Interviewer: The target is a GNAT family N-acetyltransferase from Bacteroidales.

Target sequence: MTERSKIIRFSACDIERLLFRMSSQFTPPLSQQVDIQGYASKLSEHAEFLIMDAEQVDSLVAFYTNHKEHKAYIPLVWVDGAKRRRGIGVRMLTELHRHIKSEGIETVGLEVHKNNSSAYSLYSRLGYRVVEDRNNKWLMCFDL

Starting minibinder: DEERELVAEEEFVSARGNRYRASAYRRPGGRYTIYLRRADKVVATVRFFADDVEDGVVSFPFFDDGVLALLRLPIN

In silico complex, binder last:
Amino acid sequence: MTERSKIIRFSACDIERLLFRMSSQFTPPLSQQVDIQGYASKLSEHAEFLIMDAEQVDSLVAFYTNHKEHKAYIPLVWVDGAKRRRGIGVRMLTELHRHIKSEGIETVGLEVHKNNSSAYSLYSRLGYRVVEDRNNKWLMCFDL
Amino acid sequence: DEERELVAEEEFVSARGNRYRASAYRRPGGRYTIYLRRADKVVATVRFFADDVEDGVVSFPFFDDGVLALLRLPIN
Repeated sequence: MTERSKIIRFSACDIERLLFRMSSQFTPPLSQQVDIQGYASKLSEHAEFLIMDAEQVDSLVAFYTNHKEHKAYIPLVWVDGAKRRRGIGVRMLTELHRHIKSEGIETVGLEVHKNNSSAYSLYSRLGYRVVEDRNNKWLMCFDL
Repeated sequence: DEERELVAEEEFVSARGNRYRASAYRRPGGRYTIYLRRADKVVATVRFFADDVEDGVVSFPFFDDGVLALLRLPIN
């Protein structure tokens, strides 16, 4: 069975509603990390979303690309809490890596909060390495 | 240069009763773009390639009053 994904841009209003509904599923809660309304505007303006094809939408990743520098950045990764531990995060990020590599991107970075050990483990298993200590977060990068 | 060909356009009524219009365009290089509209305002833009079409249909997520749902669009 072939897993497929879609690359989508959403309106700021829709992103804001999504972020509000999922805020408590982040470590720490997303509302404690960002101004959700402003963040939704930034994501709508700059980010694409990769969403895996499924009967229900249970994961998504937002990403920015800088084609001049051949770099991408992941500001947001979400996997439904009920579906964690089923490899969905690995599959979704693997699909993202394939997609951005096909567009000429050479490296991808993200930040992960230091007390979010499950996300850190996911990125480490995928081959991301810490490249900078940013106070309460790690900056991690992966060479495609 | 935005050479594009309209290849599908359908109106849908969601399970919640909301009316949408999806317009799919073929672009150079085997690329496709769907614009999803509600009340004549674009609410989502979807990019895909021909190999993402299964049995003449492409499926994609959209927000329907804040709830993520799937929409299926036949592609000719």

Designer: All structures and binding effects here are computed, and none has been tested experimentally.

Interviewer: How do the binder replacements F48Y and L70R fare?

Designer: Predicted binding is sharply reduced. In the starting design, which remains the parent, Phe48 grazes target Lys6 and Leu70 rests against target Glu55. The variant has no reliable pose, and neither replacement can be blamed alone.

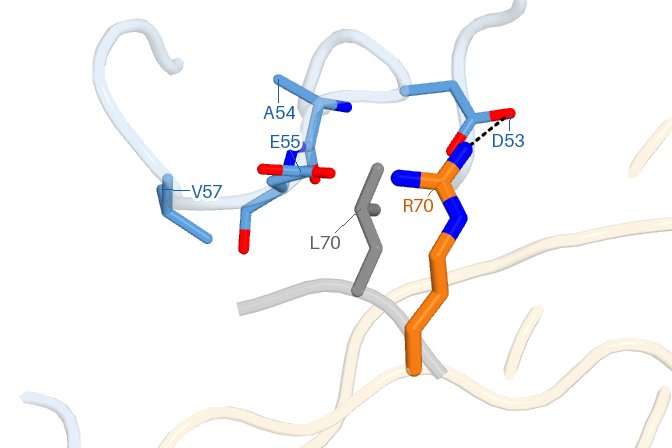
L70R near target Asp53, Ala54, Glu55 and Val57, with the old side chain gray, the new orange and target residues blue. Throughout, dashed lines are the polar contacts of just the one model drawn; the text goes by what most predictions agree on, which may be fewer bonds.

Interviewer: What about P61L?

Designer: The calculation strongly disfavors it. Pro61, in strand 5, sits against target Lys6, Ile8 and Ile51. With leucine, no dependable complex emerges; perhaps this parent cannot accommodate the longer side chain.

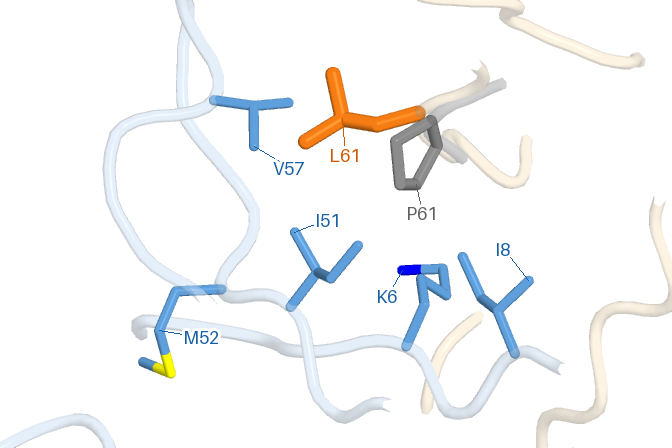
P61L overlaid on the parent's pose, near target Lys6, Ile8 and Ile51.

Interviewer: And D51A with E54W?

Designer: Predicted binding is reduced. Both loop residues engage target Arg4, Asp51 through a backbone hydrogen bond and Glu54 through a salt bridge. Tryptophan still touches Arg4, but those bonds disappear, along with binder Asp52's salt bridge to it. Removing negative charge here may be costly.

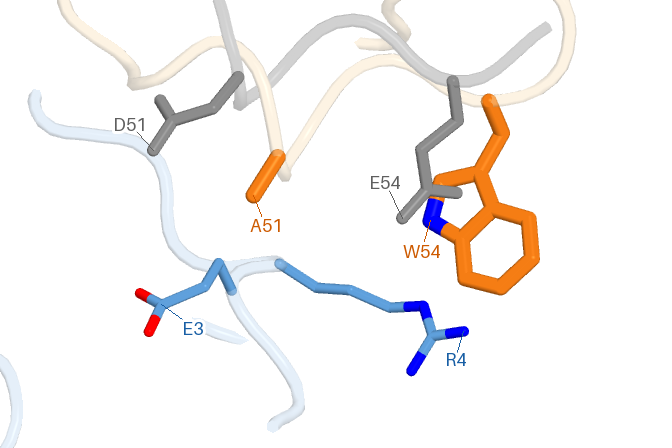
D51A and E54W beside target Glu3 and Arg4.

Interviewer: What does E10V do?

Designer: It is favored by the calculation and becomes the parent. Neither side chain keeps contact with the target, so the effect is probably indirect, perhaps because valine suits strand 1. Binder Phe49 now meets Arg98, His99 and Ser102 on a target helix, while contacts with target Phe10, Ser11 and Arg4 are lost.

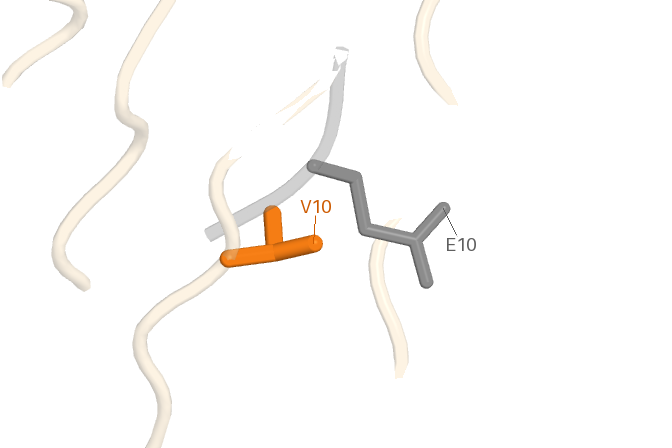
E10V, with no target residue close enough to draw.

Interviewer: Then F49L?

Designer: Predicted binding falls steeply. Leucine loses the hold that strand 4's phenylalanine has on target Arg98, His99 and Ser102. In this parent, the smaller side chain may not reach the helix.

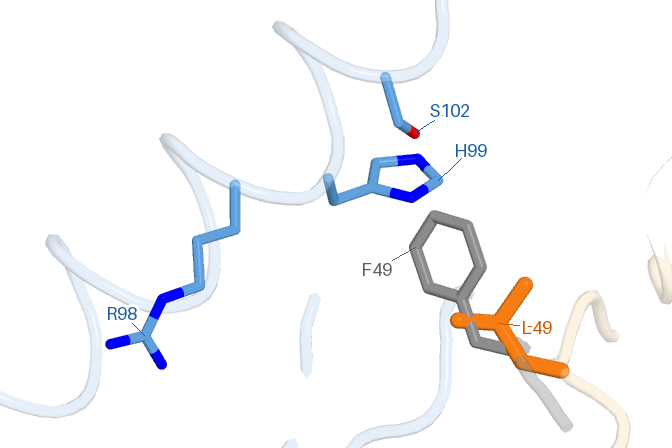
F49L beside target Arg98, His99 and Ser102.

Interviewer: How about P61L with L70T?

Designer: The pair is heavily disfavored. Leu61 trades proline's contacts with target Ile8 and Val57 for Glu55 and Gln56, and Thr70 hydrogen-bonds to target Ala54's backbone. Poorer hydrophobic burial may outweigh that bond.

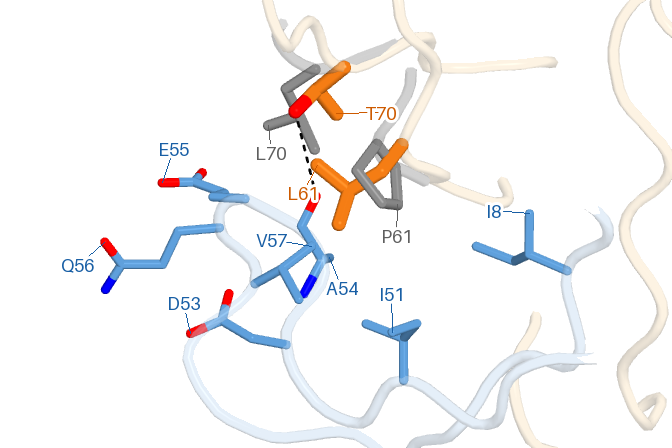
P61L and L70T near target Ile8 and the Asp53 to Val57 loop.

Interviewer: And S59T with P61L?

Designer: Again, predicted binding is greatly reduced. The parent's Ser59 makes a backbone hydrogen bond with target Lys6, and Pro61 touches target Ile8, Ala54 and Val57. The variant's placement is too uncertain to show what changes.

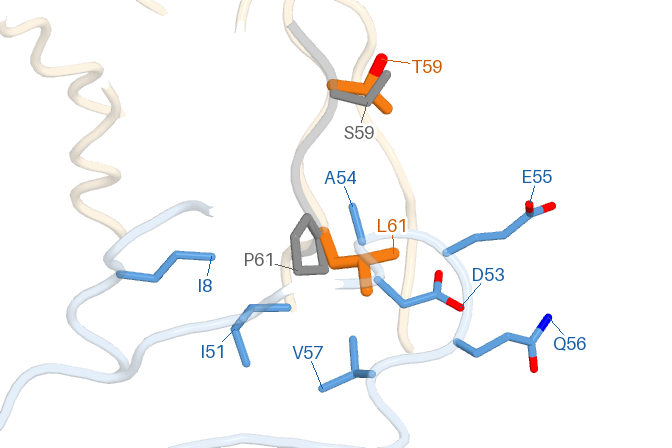
S59T and P61L overlaid on the parent's pose, near target Ile8, Ile51 and Ala54.

Interviewer: What happens with A44Q and S59T?

Designer: Predicted binding is improved, and both carry forward. In strand 4, Ala44 only brushes target Arg9, whereas the longer glutamine lies against target Ile8 and Phe10. Thr59 loses the hydrogen bond to Lys6, while binder Asp51 gains a salt bridge to target Arg98. Glutamine's reach may help, but this round cannot divide the credit.

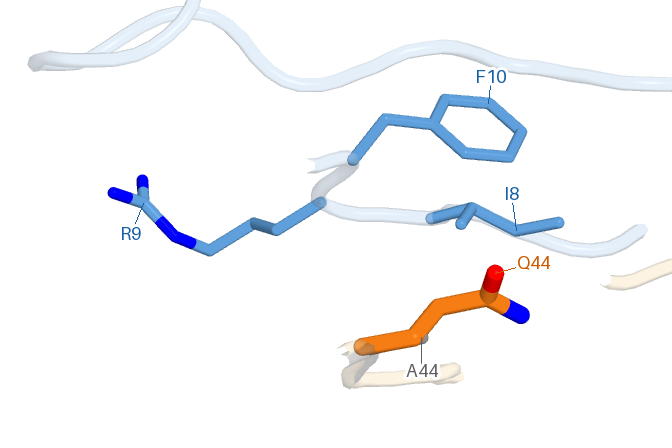
A44Q beside target Ile8, Arg9 and Phe10.

Interviewer: What about R31N?

Designer: It is strongly disfavored, with no trustworthy pose. Arg31, in strand 3, forms a salt bridge with target Glu103, which short, neutral asparagine cannot do. That pairing probably helps anchor the binder.

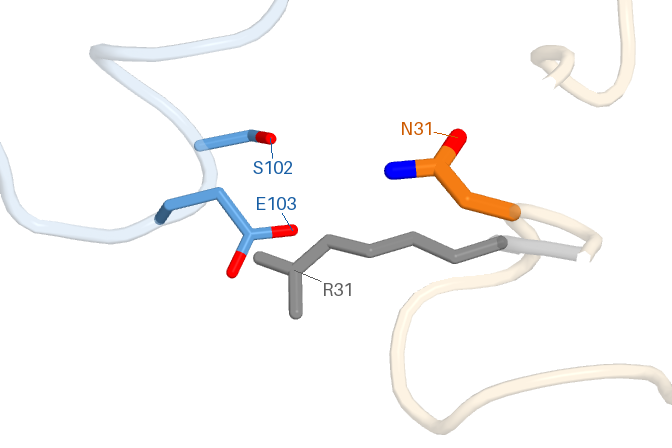
R31N overlaid on the parent's pose, near target Ser102 and Glu103.

Interviewer: And L70T alone?

Designer: The calculation favors it, giving a new parent. Leu70, in strand 6, has no lasting target contact by now. Threonine hydrogen-bonds to target Glu55 and the backbone of Ala54, suggesting that a small hydroxyl-bearing side chain suits this loop.

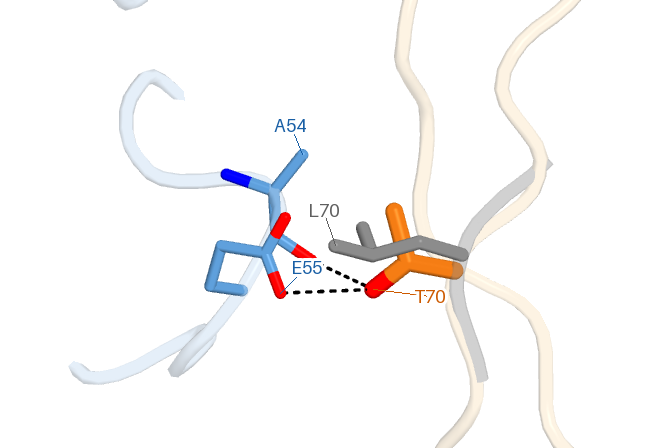
L70T beside target Ala54 and Glu55.

Interviewer: How does P61L do on this parent?

Designer: Predicted binding is essentially unchanged, so proline stays. Leucine gives up target Ile8 but adds Phe10, Gln56 and a backbone hydrogen bond with Ala54. Gains and losses may cancel.

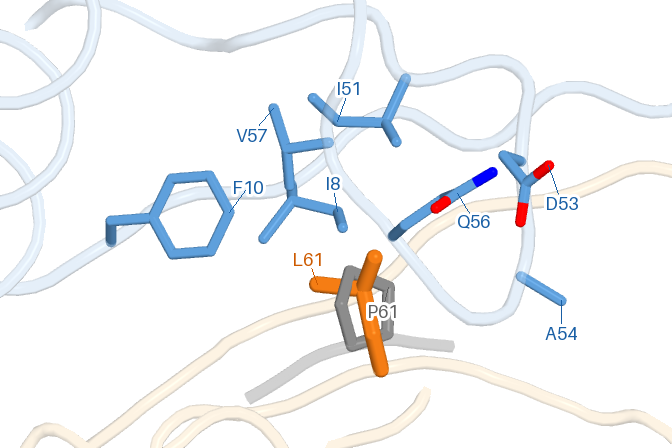
P61L among target Ile8, Phe10, Ala54, Gln56 and Val57.

Interviewer: What about its neighbor, F60W?

Designer: That is disfavored. Phenylalanine skims target Ala54, and tryptophan adds only glancing contacts with target Lys6 and Ile8. Gln44 loses target Phe10 and Thr70 loses its bond to target Glu55, so the larger ring may disturb the fit.

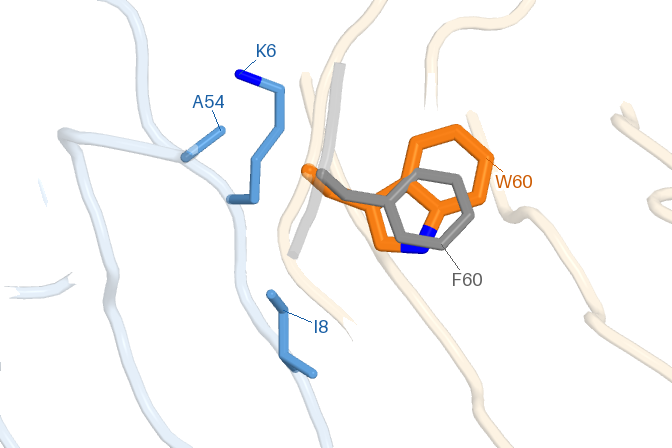
F60W near target Lys6, Ile8 and Ala54.

Interviewer: And S23D with F49L?

Designer: Predicted binding improves, and both are kept. Position 23, in strand 2, stays clear of the target, but this time Leu49 retains target Arg98, His99 and Ser102. Binder Arg27 gains a salt bridge with target Glu103, and Arg47 leans against that glutamate. Either Asp23 or the intervening replacements could explain why leucine now fits.

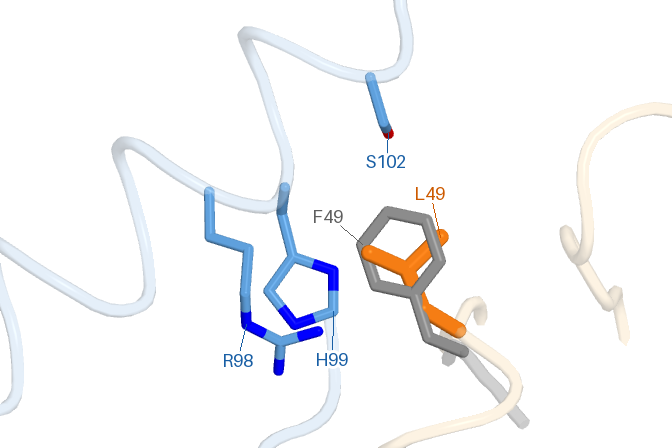
F49L against target Arg98, His99 and Ser102.

Interviewer: What does V13T do?

Designer: Predicted binding is about the same, and the parent stands. Neither of these similarly shaped residues engages the target from strand 1.

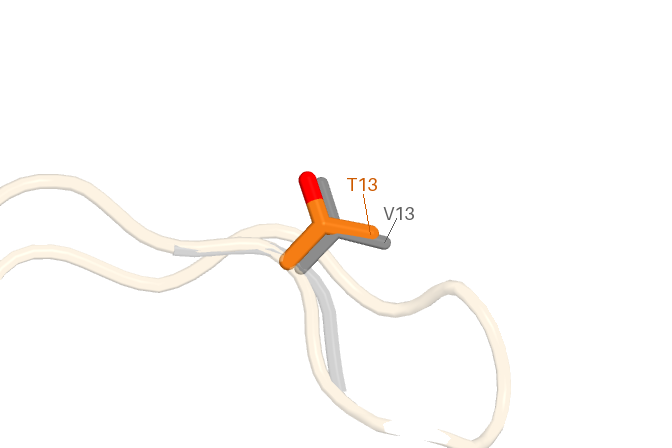
V13T, with no target residue near enough to show.

Interviewer: How about V53A with P61L?

Designer: The pair is favored and becomes the parent. Leu61 keeps proline's contacts with target Ile8, Ile51, Ala54 and Val57 and adds Phe10, although Thr70 loses its bond to target Glu55. Loop position 53 has no steady target contact either way. Fuller hydrophobic packing may help, but Ala53's share is unknown.

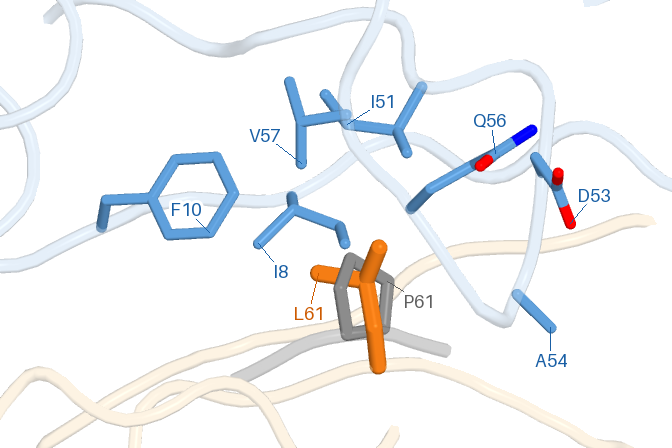
P61L among target Ile8, Phe10, Ile51, Ala54 and Val57.

Interviewer: And F48L with F60Y?

Designer: Predicted binding drops markedly, and no credible pose remains. Phe48 lies against target Lys6, while Phe60 only grazes Lys6 and Ala54. The rings may also support the binder's fold, but their effects cannot be separated.

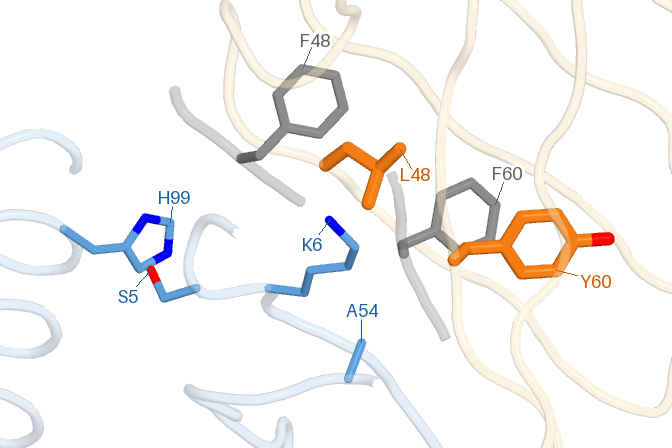
F48L and F60Y near target Ser5, Lys6, Ala54 and His99.

Interviewer: What about D52F?

Designer: The calculation disfavors it severely and cannot place the binder reliably. Asp52 touches target Arg4 and forms a salt bridge with Arg98, despite the like charge of target Glu95 nearby. A bulky, uncharged ring seems ill suited to these surroundings.

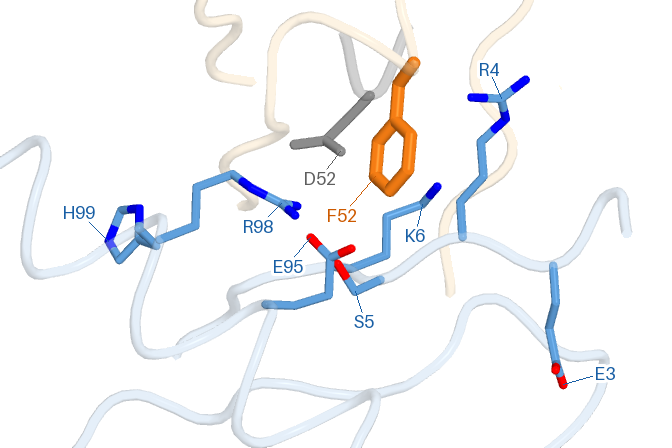
D52F near target Arg4, Glu95 and Arg98.

Interviewer: And R47S with L49G?

Designer: Predicted binding is far weaker, with no settled pose. Arg47 pairs its backbone with target Ile7 and forms salt bridges with target Glu48 and Glu103, while Leu49 contacts target Arg98 and Ser102. The replacements remove charge and packing together, and glycine may loosen the strand.

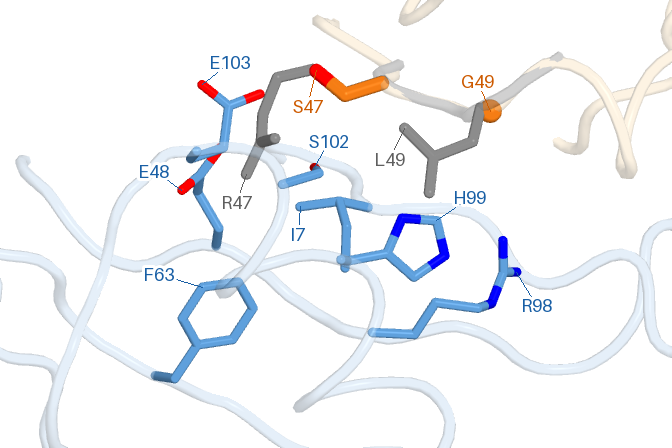
R47S and L49G overlaid on the parent's pose, near target Ile7, Glu48, Arg98 and Glu103.

Interviewer: How do D52N and A53G fare?

Designer: They are disfavored. Asparagine keeps neither Asp52's contact with target Arg4 nor its salt bridge to Arg98, and position 53 stays out of contact. The lost charge plausibly matters, though glycine's flexibility could contribute.

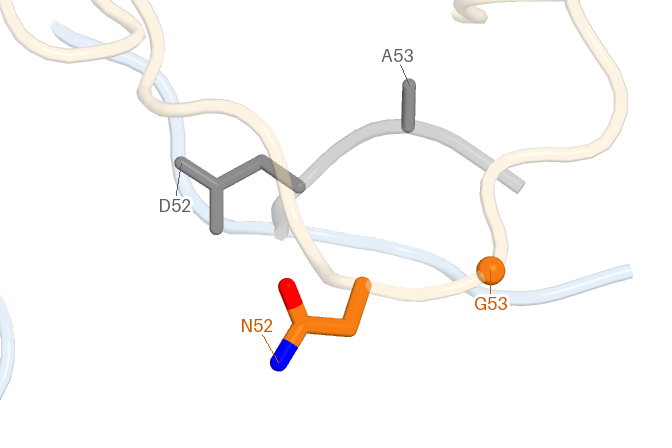
D52N and A53G, with the parent overlaid on the new pose and no target residue close enough to draw.

Interviewer: Which design is best overall?

Designer: The one carrying E10V, S23D, A44Q, F49L, V53A, S59T, P61L and L70T. Its modeled interface is confident, and predicted binding is greatly improved over the start.

Final sequence: DEERELVAEVEFVSARGNRYRADAYRRPGGRYTIYLRRADKVVQTVRFLADDAEDGVVTFLFFDDGVLATLRLPIN

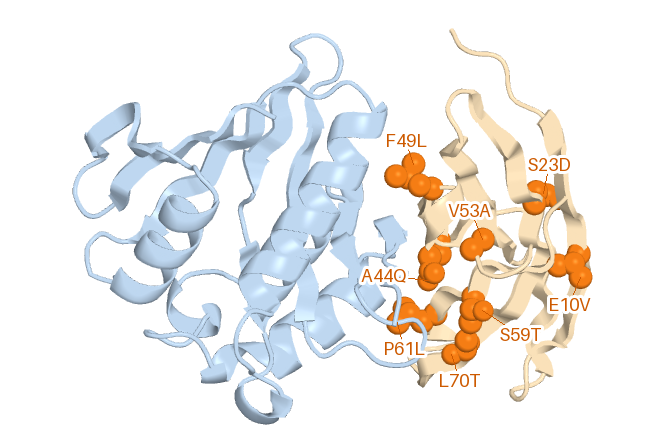
The final complex, with the target pale blue, the binder pale orange and changed side chains as orange spheres.

Interviewer: What does this target want from a binder?

Designer: The predictions favor an edge strand, with binder Thr45 and Arg47 pairing their backbones with target Arg9 and Ile7. Binder Gln44, Val46, Leu61 and Phe63 cover the hydrophobic patch around target Ile8 and Phe10, and Leu49 meets the helix. Leucine at 49 or 61 depends on context, since each is strongly disfavored in earlier parents.

They also favor complementary charges: arginines at binder positions 27, 31 and 47 facing target Glu103, and acids at 52 and 54 facing target Arg98 and Arg4. Threonine at 70 supplies a hydrogen bond to the target's Ala54 loop.

The predictions argue against neutralizing those charges, enlarging Phe60, or stripping the side chains from 47 and 49 together. Phe48 is best left alone too, although it is only ever replaced as part of a pair.